# Editing a minibinder against cystatin-B

The target was cystatin-B (stefin-B) from Takifugu.

Target sequence: METATVCVCGGWSDTMKATEEIQAKCDQLKHVIEAAEKKAFKVFKAVAYRDQIVCGTNYIVKIFVGQDLFFHVMFVETPSADGWLLLTSVIQKKDEDPLVPV

Starting binder: GSVLFRPGYRKDEYEPLSKSEYIEVMGNKEVRKAIQKASRELLKDPGKSAEIPLRLNGQEYVILLEAEREEKVIQMSLRAFKRKKNSQ

In silico complex, binder last:
Amino acid sequence: METATVCVCGGWSDTMKATEEIQAKCDQLKHVIEAAEKKAFKVFKAVAYRDQIVCGTNYIVKIFVGQDLFFHVMFVETPSADGWLLLTSVIQKKDEDPLVPV
Amino acid sequence: GSVLFRPGYRKDEYEPLSKSEYIEVMGNKEVRKAIQKASRELLKDPGKSAEIPLRLNGQEYVILLEAEREEKVIQMSLRAFKRKKNSQ
Repeated sequence: METATVCVCGGWSDTMKATEEIQAKCDQLKHVIEAAEKKAFKVFKAVAYRDQIVCGTNYIVKIFVGQDLFFHVMFVETPSADGWLLLTSVIQKKDEDPLVPV
Repeated sequence: GSVLFRPGYRKDEYEPLSKSEYIEVMGNKEVRKAIQKASRELLKDPGKSAEIPLRLNGQEYVILLEAEREEKVIQMSLRAFKRKKNSQ
């Protein structure tokens, strides 16, 4: 979202272990991620994340998809009452790659 | 790595949203459906953009979606603007 940023720009958090709540958010985006990558994932496990509180919340999540393959996905959770999610980045990664917002 | 601030869109006709306007627009169910549909299409075929014109309560808005793909990286940005009242 490019608007005039009127919210306090917090830094990105440290890398944290993914929670059941983070997994649930990723699950809402699974079919969109699969369509973008043109793949079907049997394994789709959020393992780590970072967040940044702005006008809403930005997330970057490390997702394990089996066979030592990972994706770093970014999405925004809108500040509206229903807090819906918009996928903004999908990057194929390896386990050793640090979780860095793009 | 964070969302970069970019220049405005057609500054003589459009201006950025306030936080309260952004929350109202993004919380509208029809706006949500339009954005989700367009974003899904763009993420399947990056390298394009989409303009989504909207009218809510007599105010004209535009949502801009832009998607890029480079090798193993897919990115999309969203920008939202409202039409200035005295523009044509």

Every structure and every change in binding described here was computed, not measured.

## The third strand and the helices

The first design changed binder arginine 69 to tyrosine and glutamine 75 to leucine. Arg69 had hydrogen-bonded to the backbone of target Ala36, near the like charge of target Lys38; Gln75 had grazed target Thr88, Ser89 and Val102. Here the edits sharply lowered predicted binding, and the starting binder remained the baseline. No reliable pose emerged. Losing the arginine's hydrogen bond may have mattered, but either edit could have been responsible.

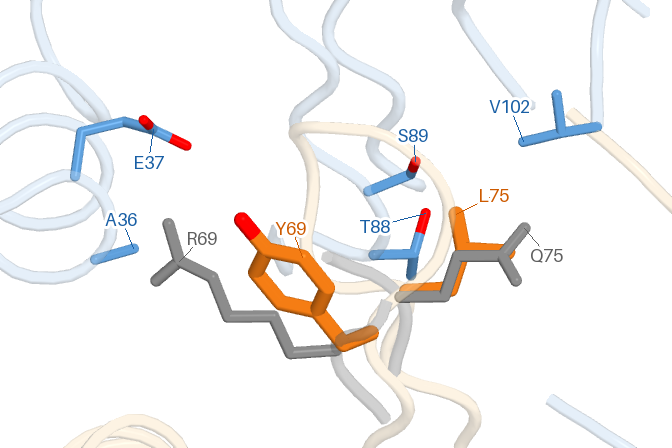
Arginine 69 to tyrosine and glutamine 75 to leucine, overlaid on the earlier pose near target Ala36, Glu37, Thr88, Ser89 and Val102, with old side chains gray, new ones orange and target residues blue. Here and below, any dashes link polar atoms that lie close in one sampled model; some don't hold up in repeat predictions, and the text doesn't count them.

Next came phenylalanine 5 to valine and leucine 43 to valine. Phe5, in a loop, had brushed target Glu2, while Leu43, in the second helix, had packed against target Leu87. This variant was predicted to bind far worse and was dropped. Its placement was uncertain. A shorter side chain at 43 perhaps fell short of the target, though the edits were not separated.

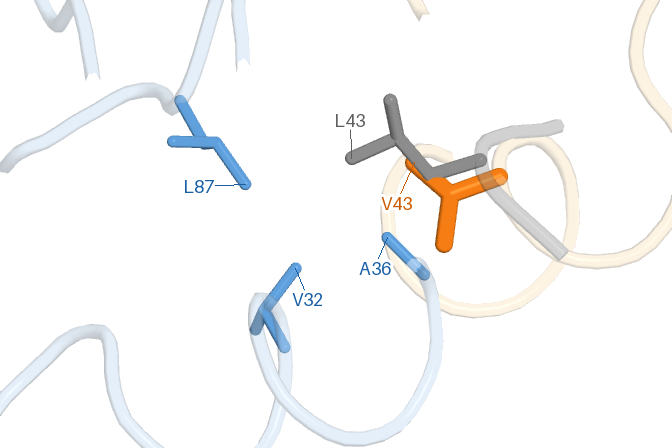
Leucine 43 to valine, with target Val32, Ala36 and Leu87.

Serine 2 to methionine was paired with isoleucine 35 to methionine. Ser2 had no lasting target contact, whereas Ile35, in the second helix, had rested on target Trp84 and Leu86. Incorporating both was predicted to reduce affinity greatly, so neither was kept. The complex could not be modelled with confidence. Flexible methionine may have suited that hydrophobic patch less well than compact isoleucine.

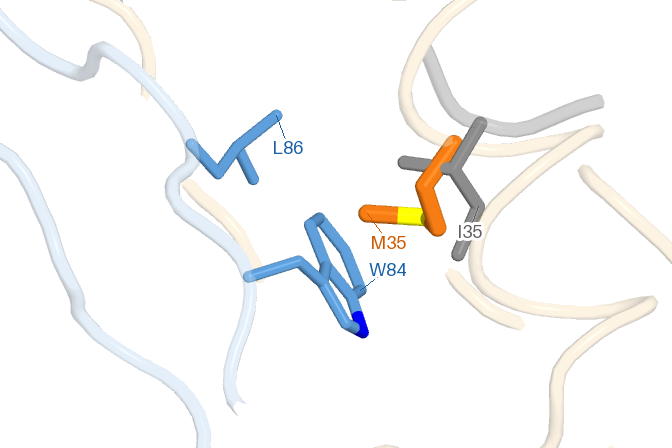
Isoleucine 35 to methionine, with target Trp84 and Leu86.

Valine 73 to glutamine altered a third-strand residue that had packed against target Ile91. With this edit, the binder likely ranked below the baseline, which stayed unchanged. No dependable pose was found. Valine favors strands and suits a hydrophobic neighbor, so polar glutamine may have been a less natural fit.

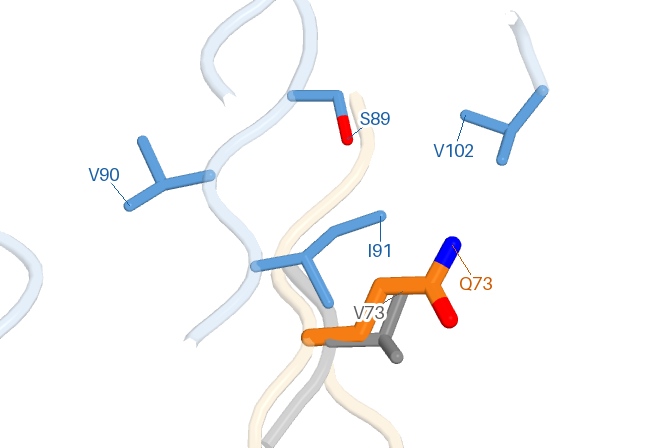
Valine 73 to glutamine, with target Ser89, Val90, Ile91 and Val102.

Another design combined phenylalanine 5 to tyrosine with isoleucine 23 to glutamate. Phe5 had only skimmed target Glu2; Ile23, in the first helix, had lain against target Pro79. Here predicted binding fell steeply, and both edits were discarded. The pose was unresolved. Pressing a charge against a nonpolar proline ring could have been costly, although the tyrosine might have contributed.

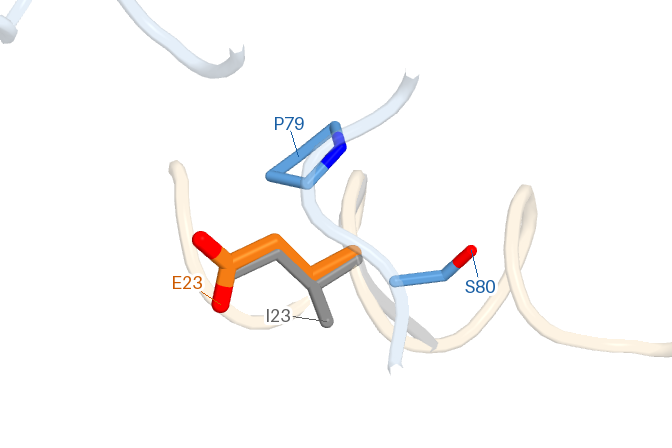
Isoleucine 23 to glutamate, overlaid on the earlier pose near target Pro79 and Ser80.

Lysine 44 to alanine was then combined with valine 73 to glutamine. Lys44, in the second helix, had packed against target Ala35 and formed a backbone hydrogen bond with target Lys38; Val73 had contacted target Ile91. This variant was predicted to bind better and became the baseline. Ala44 only grazed target Lys38, and Gln73 still packed on target Ile91. Because glutamine alone had fared worse, the gain pointed to the alanine, at least in this pairing. It perhaps helped by stabilizing the helix or removing a positive charge near the target's lysine.

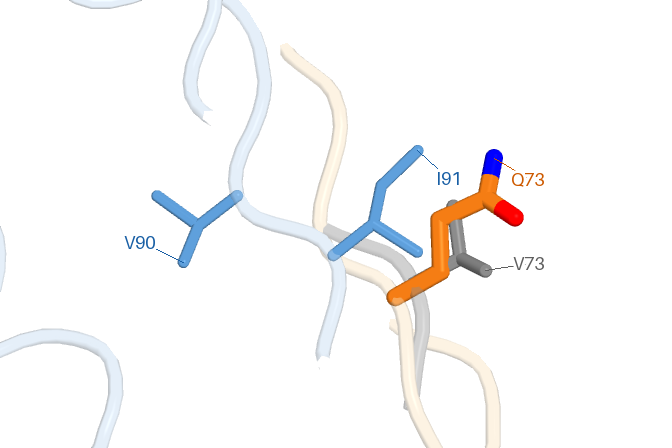
Valine 73 to glutamine, with target Val90 and Ile91.

Arginine 32 to leucine came with leucine 78 to isoleucine. Arg32, in the second helix, had formed a salt bridge with target Asp82 and leaned on target Trp84; Leu78, in the third strand, had packed against target Leu86. Incorporating these edits was predicted to cut affinity severely, and they were set aside. No trustworthy pose resulted. Leucine cannot form a salt bridge, a plausible cause, though the altered branching at 78 could also have hurt.

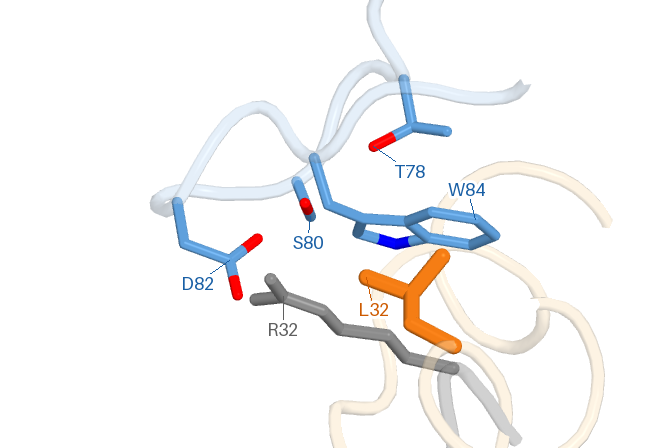
Arginine 32 to leucine, overlaid on the earlier pose near target Thr78, Ser80, Asp82 and Trp84.

## Around the target's helix and neighboring strand

Leucine 43 to isoleucine reshaped the side chain that had packed against target Leu87. With isoleucine, the binder likely ranked below the baseline, and leucine stayed. Ile43 contacted target Ala36 instead of Leu87. Like the valine tried earlier, isoleucine branches close to the backbone, which may have limited its reach and suited the helix poorly.

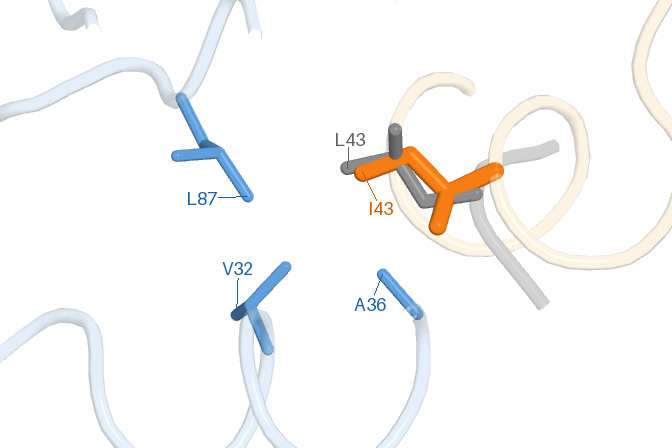
Leucine 43 to isoleucine, with target Val32, Ala36 and Leu87.

Arginine 69 to glutamate reversed the charge of the second-strand residue that had hydrogen-bonded to the backbone of target Ala36. Here the edit lowered predicted binding drastically and was rejected. The binder could not be placed reliably. Glutamate cannot donate a hydrogen bond to a backbone carbonyl, and the earlier tyrosine differed from arginine in reach and charge, so both may have lost this anchor.

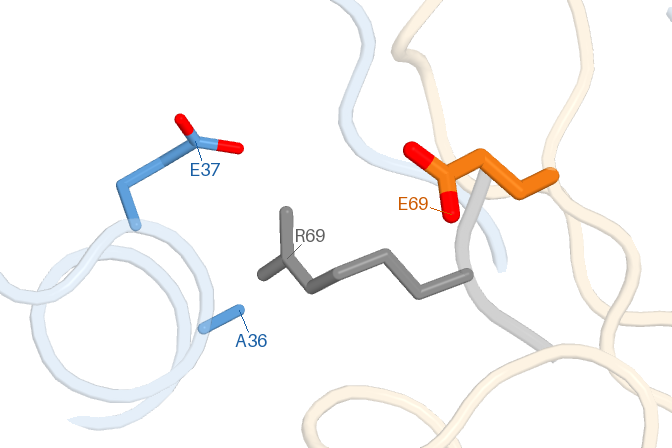
Arginine 69 to glutamate, with target Ala36 and Glu37.

The following design changed serine 39 to leucine and glutamine 73 to phenylalanine. Ser39, in the second helix, had lightly touched target Leu86, and Gln73 had packed on target Ile91. This variant was expected to bind much worse and was not retained. Its pose remained uncertain. Both edits added bulk, so crowding was possible at either site.

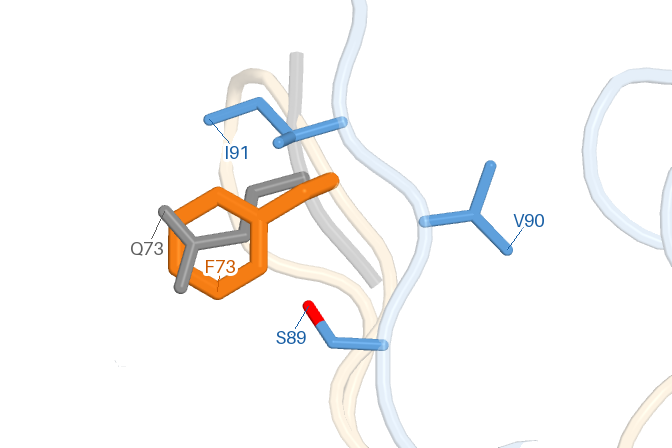
Glutamine 73 to phenylalanine, with target Ser89, Val90 and Ile91.

Leucine 43 to phenylalanine returned to the residue that had rested against target Leu87. Incorporating it was predicted to boost affinity, and this design became the baseline. Phe43 kept that contact and also packed against target Val32, Ala36, Thr88 and Val90. The ring apparently filled a largely hydrophobic groove between the target's helix and strand, which leucine, isoleucine and valine were probably too small to span.

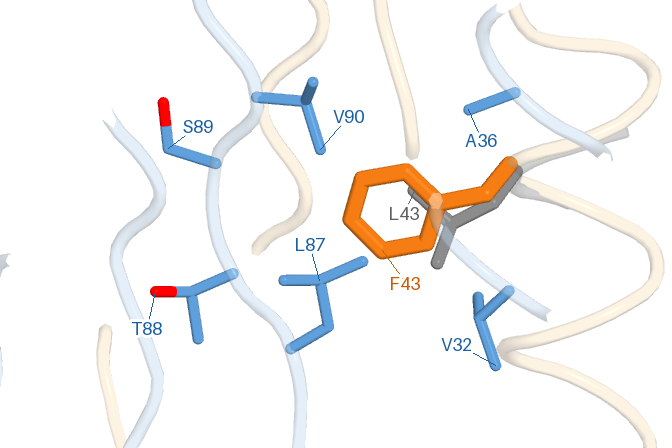
Leucine 43 to phenylalanine, with target Val32, Ala36, Leu87, Thr88, Ser89 and Val90.

## The binder's helices and adjoining surfaces

Glycine 27 to proline altered a first-helix residue that had just brushed target Ser80. With proline, the binder likely ranked below the baseline, so glycine remained. Pro27 packed against target Ser80, yet closer contact brought no benefit. Proline lacks a backbone amide hydrogen and may have strained the helix.

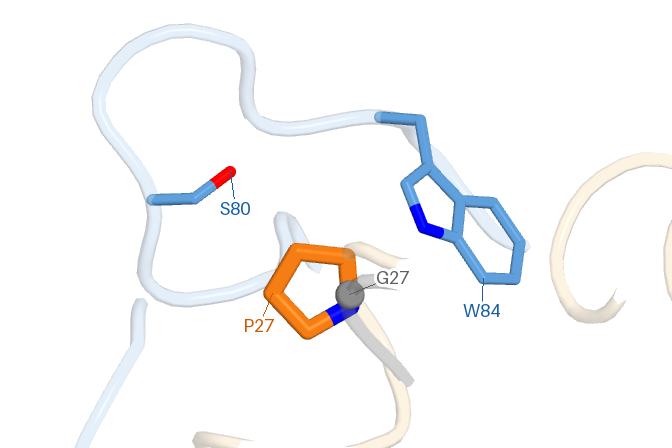
Glycine 27 to proline, with target Ser80 and Trp84.

Arginine 40 to leucine was joined by glutamine 75 to asparagine. Arg40, in the second helix, had skimmed target His31 and Val32, and Gln75 had made glancing contact with target Thr88, Ser89 and Val102. Here the edits raised predicted binding, and both entered the baseline. Leu40 packed against target His31 and Val32, while Asn75 hydrogen-bonded to target Ser89, although binder Ile74 lost its backbone hydrogen bond to that serine. Leucine plausibly extended the hydrophobic patch around binder Phe43, and the shorter amide may have met the serine more neatly. Neither edit was tested alone.

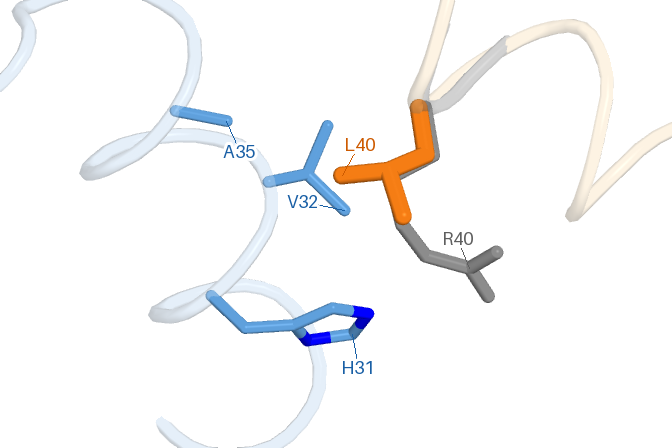
Arginine 40 to leucine, with target His31, Val32 and Ala35.

Lysine 19 to glutamate changed a first-helix residue that had packed against target Cys7 and Cys55. This variant showed neither gain nor loss in predicted binding, and lysine stayed. Glu19 retained only the contact with target Cys55, suggesting that neither the charge nor the touch on target Cys7 mattered much.

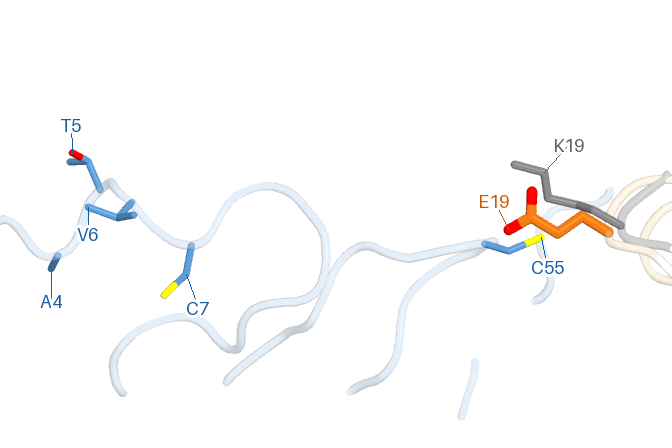
Lysine 19 to glutamate, with target Ala4, Thr5, Val6, Cys7 and Cys55.

## The periphery and the paired strands

Phenylalanine 5 to leucine accompanied leucine 54 to proline, in the first strand. Neither original residue had steady target contact in this baseline. Incorporating both was predicted to leave affinity about the same, and the baseline stood. The replacements also stayed clear of the target, which probably explained the tolerance, although proline commonly disrupts strands.

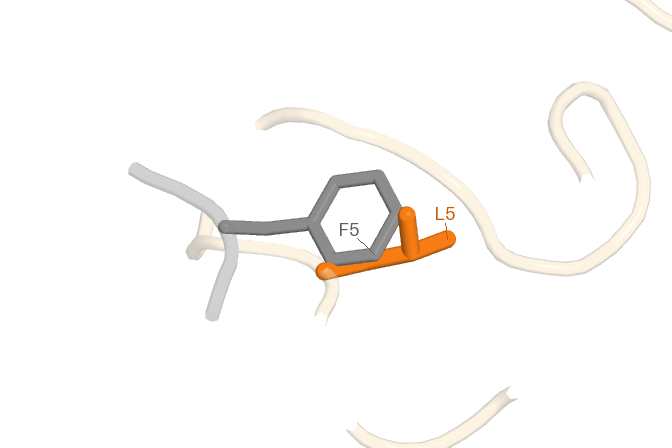
Phenylalanine 5 to leucine, with the old binder overlaid on the new pose and no target residue close enough to draw.

Lysine 19 to glutamate reappeared alongside arginine 55 to valine. Lys19 had contacted target Cys7 and Cys55; binder Arg55, in the first strand, had no persistent target contact. With these edits, the binder likely ranked alongside the baseline, and neither was adopted. Glu19 again touched only target Cys55, and binder Val55 remained off the interface, so little seemed to depend on either charge.

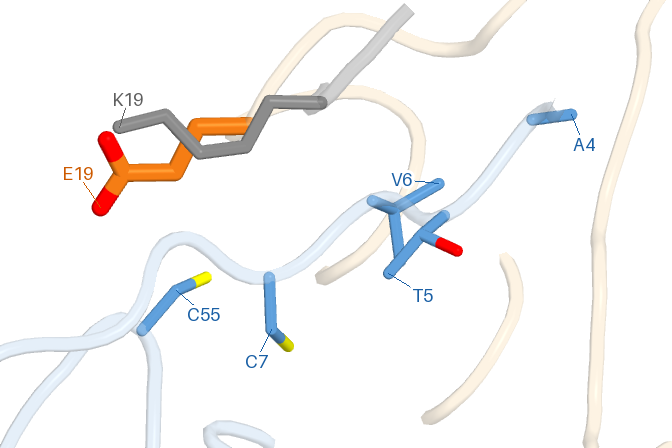
Lysine 19 to glutamate, with target Ala4, Thr5, Val6, Cys7 and Cys55.

Methionine 76 to leucine and phenylalanine 81 to glutamine both fell in the third strand. Met76 had packed on target Leu86 and shared a backbone hydrogen bond with target Thr88; Phe81 had made no steady target contact. Here predicted binding held roughly level, leaving the baseline in place. Leu76 preserved both interactions and added packing against target Thr88, while Gln81 stayed clear. Similar hydrophobic side chains seemed to serve equally well at 76.

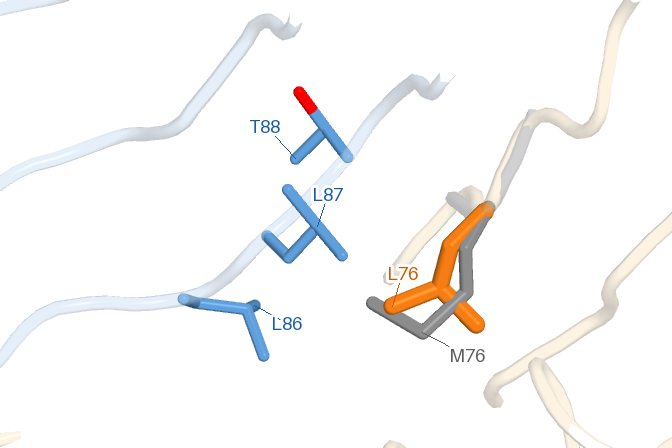
Methionine 76 to leucine, with target Leu86, Leu87 and Thr88.

Alanine 44 to arginine was combined with isoleucine 74 to glycine. Ala44 had by then formed a backbone hydrogen bond with target Lys38; Ile74 had packed against target Ala36 and paired its backbone with target Val90. This variant was predicted to bind far worse and was dropped. Both hydrogen bonds survived, but Gly74 no longer packed on target Ala36, and binder Phe43 lost contact with target Val90. Removing the isoleucine probably loosened the hydrophobic cluster, though restoring a positive charge at 44 may also have cost something.

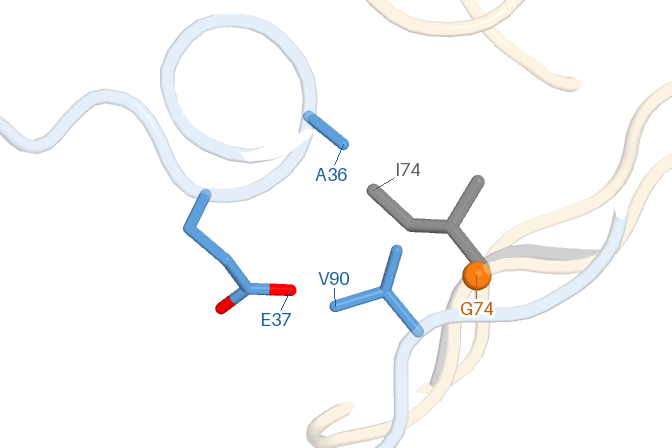
Isoleucine 74 to glycine, with target Ala36, Glu37 and Val90.

## What the target wanted from a binder

The best design carried leucine 40, phenylalanine 43, alanine 44, glutamine 73 and asparagine 75. It was predicted to bind far better than the starting binder, with a confidently modelled interface.

Final binder: GSVLFRPGYRKDEYEPLSKSEYIEVMGNKEVRKAIQKASLELFADPGKSAEIPLRLNGQEYVILLEAEREEKQINMSLRAFKRKKNSQ

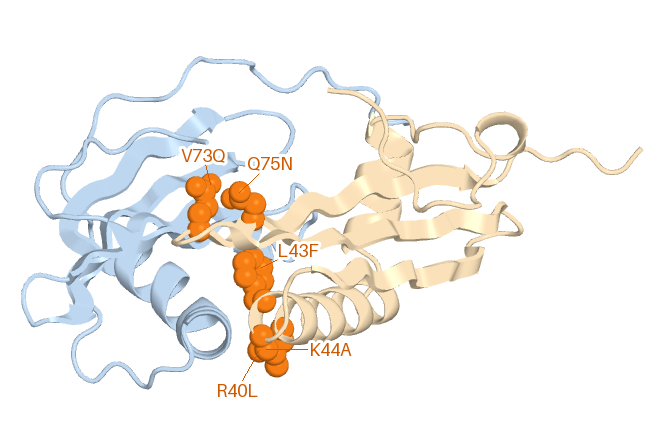
The whole final complex, with the target pale blue, the binder pale orange and side chains that differ from the start as orange spheres.

The predictions favored a binder whose third strand paired with the target's, through backbone hydrogen bonds from binder Lys72, Ile74 and Met76 to target Gln92, Val90 and Thr88. Beside that pairing, they favored hydrophobic filling between the target's helix and strand. The clearest preference was for an aromatic ring at binder position 43, accompanied by isoleucine at 74 and leucine at 40. A small residue at 44 and a short amide at 75, facing target Ser89, also featured in improved designs.

Further along, binder Met26, Ile35, Gln36, Met76 and Leu78 covered target Trp84 and Leu86, Tyr22 and Ile23 rested on target Pro79, and Arg32 formed a salt bridge with target Asp82. The predictions supported keeping this packing and charge pair, and also arginine at binder position 69, although its hydrogen bond was not a steady contact in the final model. Binder positions 19, 54, 55 and 81 tolerated the edits tried, as did 76 with leucine.

The predictions disfavored isoleucine at binder position 43, proline at 27 and glutamate at 69. Less certainly, because those edits came in pairs, they argued against a charge at 23, methionine at 35, losing arginine at 32, added bulk at 39 or 73, and removing the side chain at 74.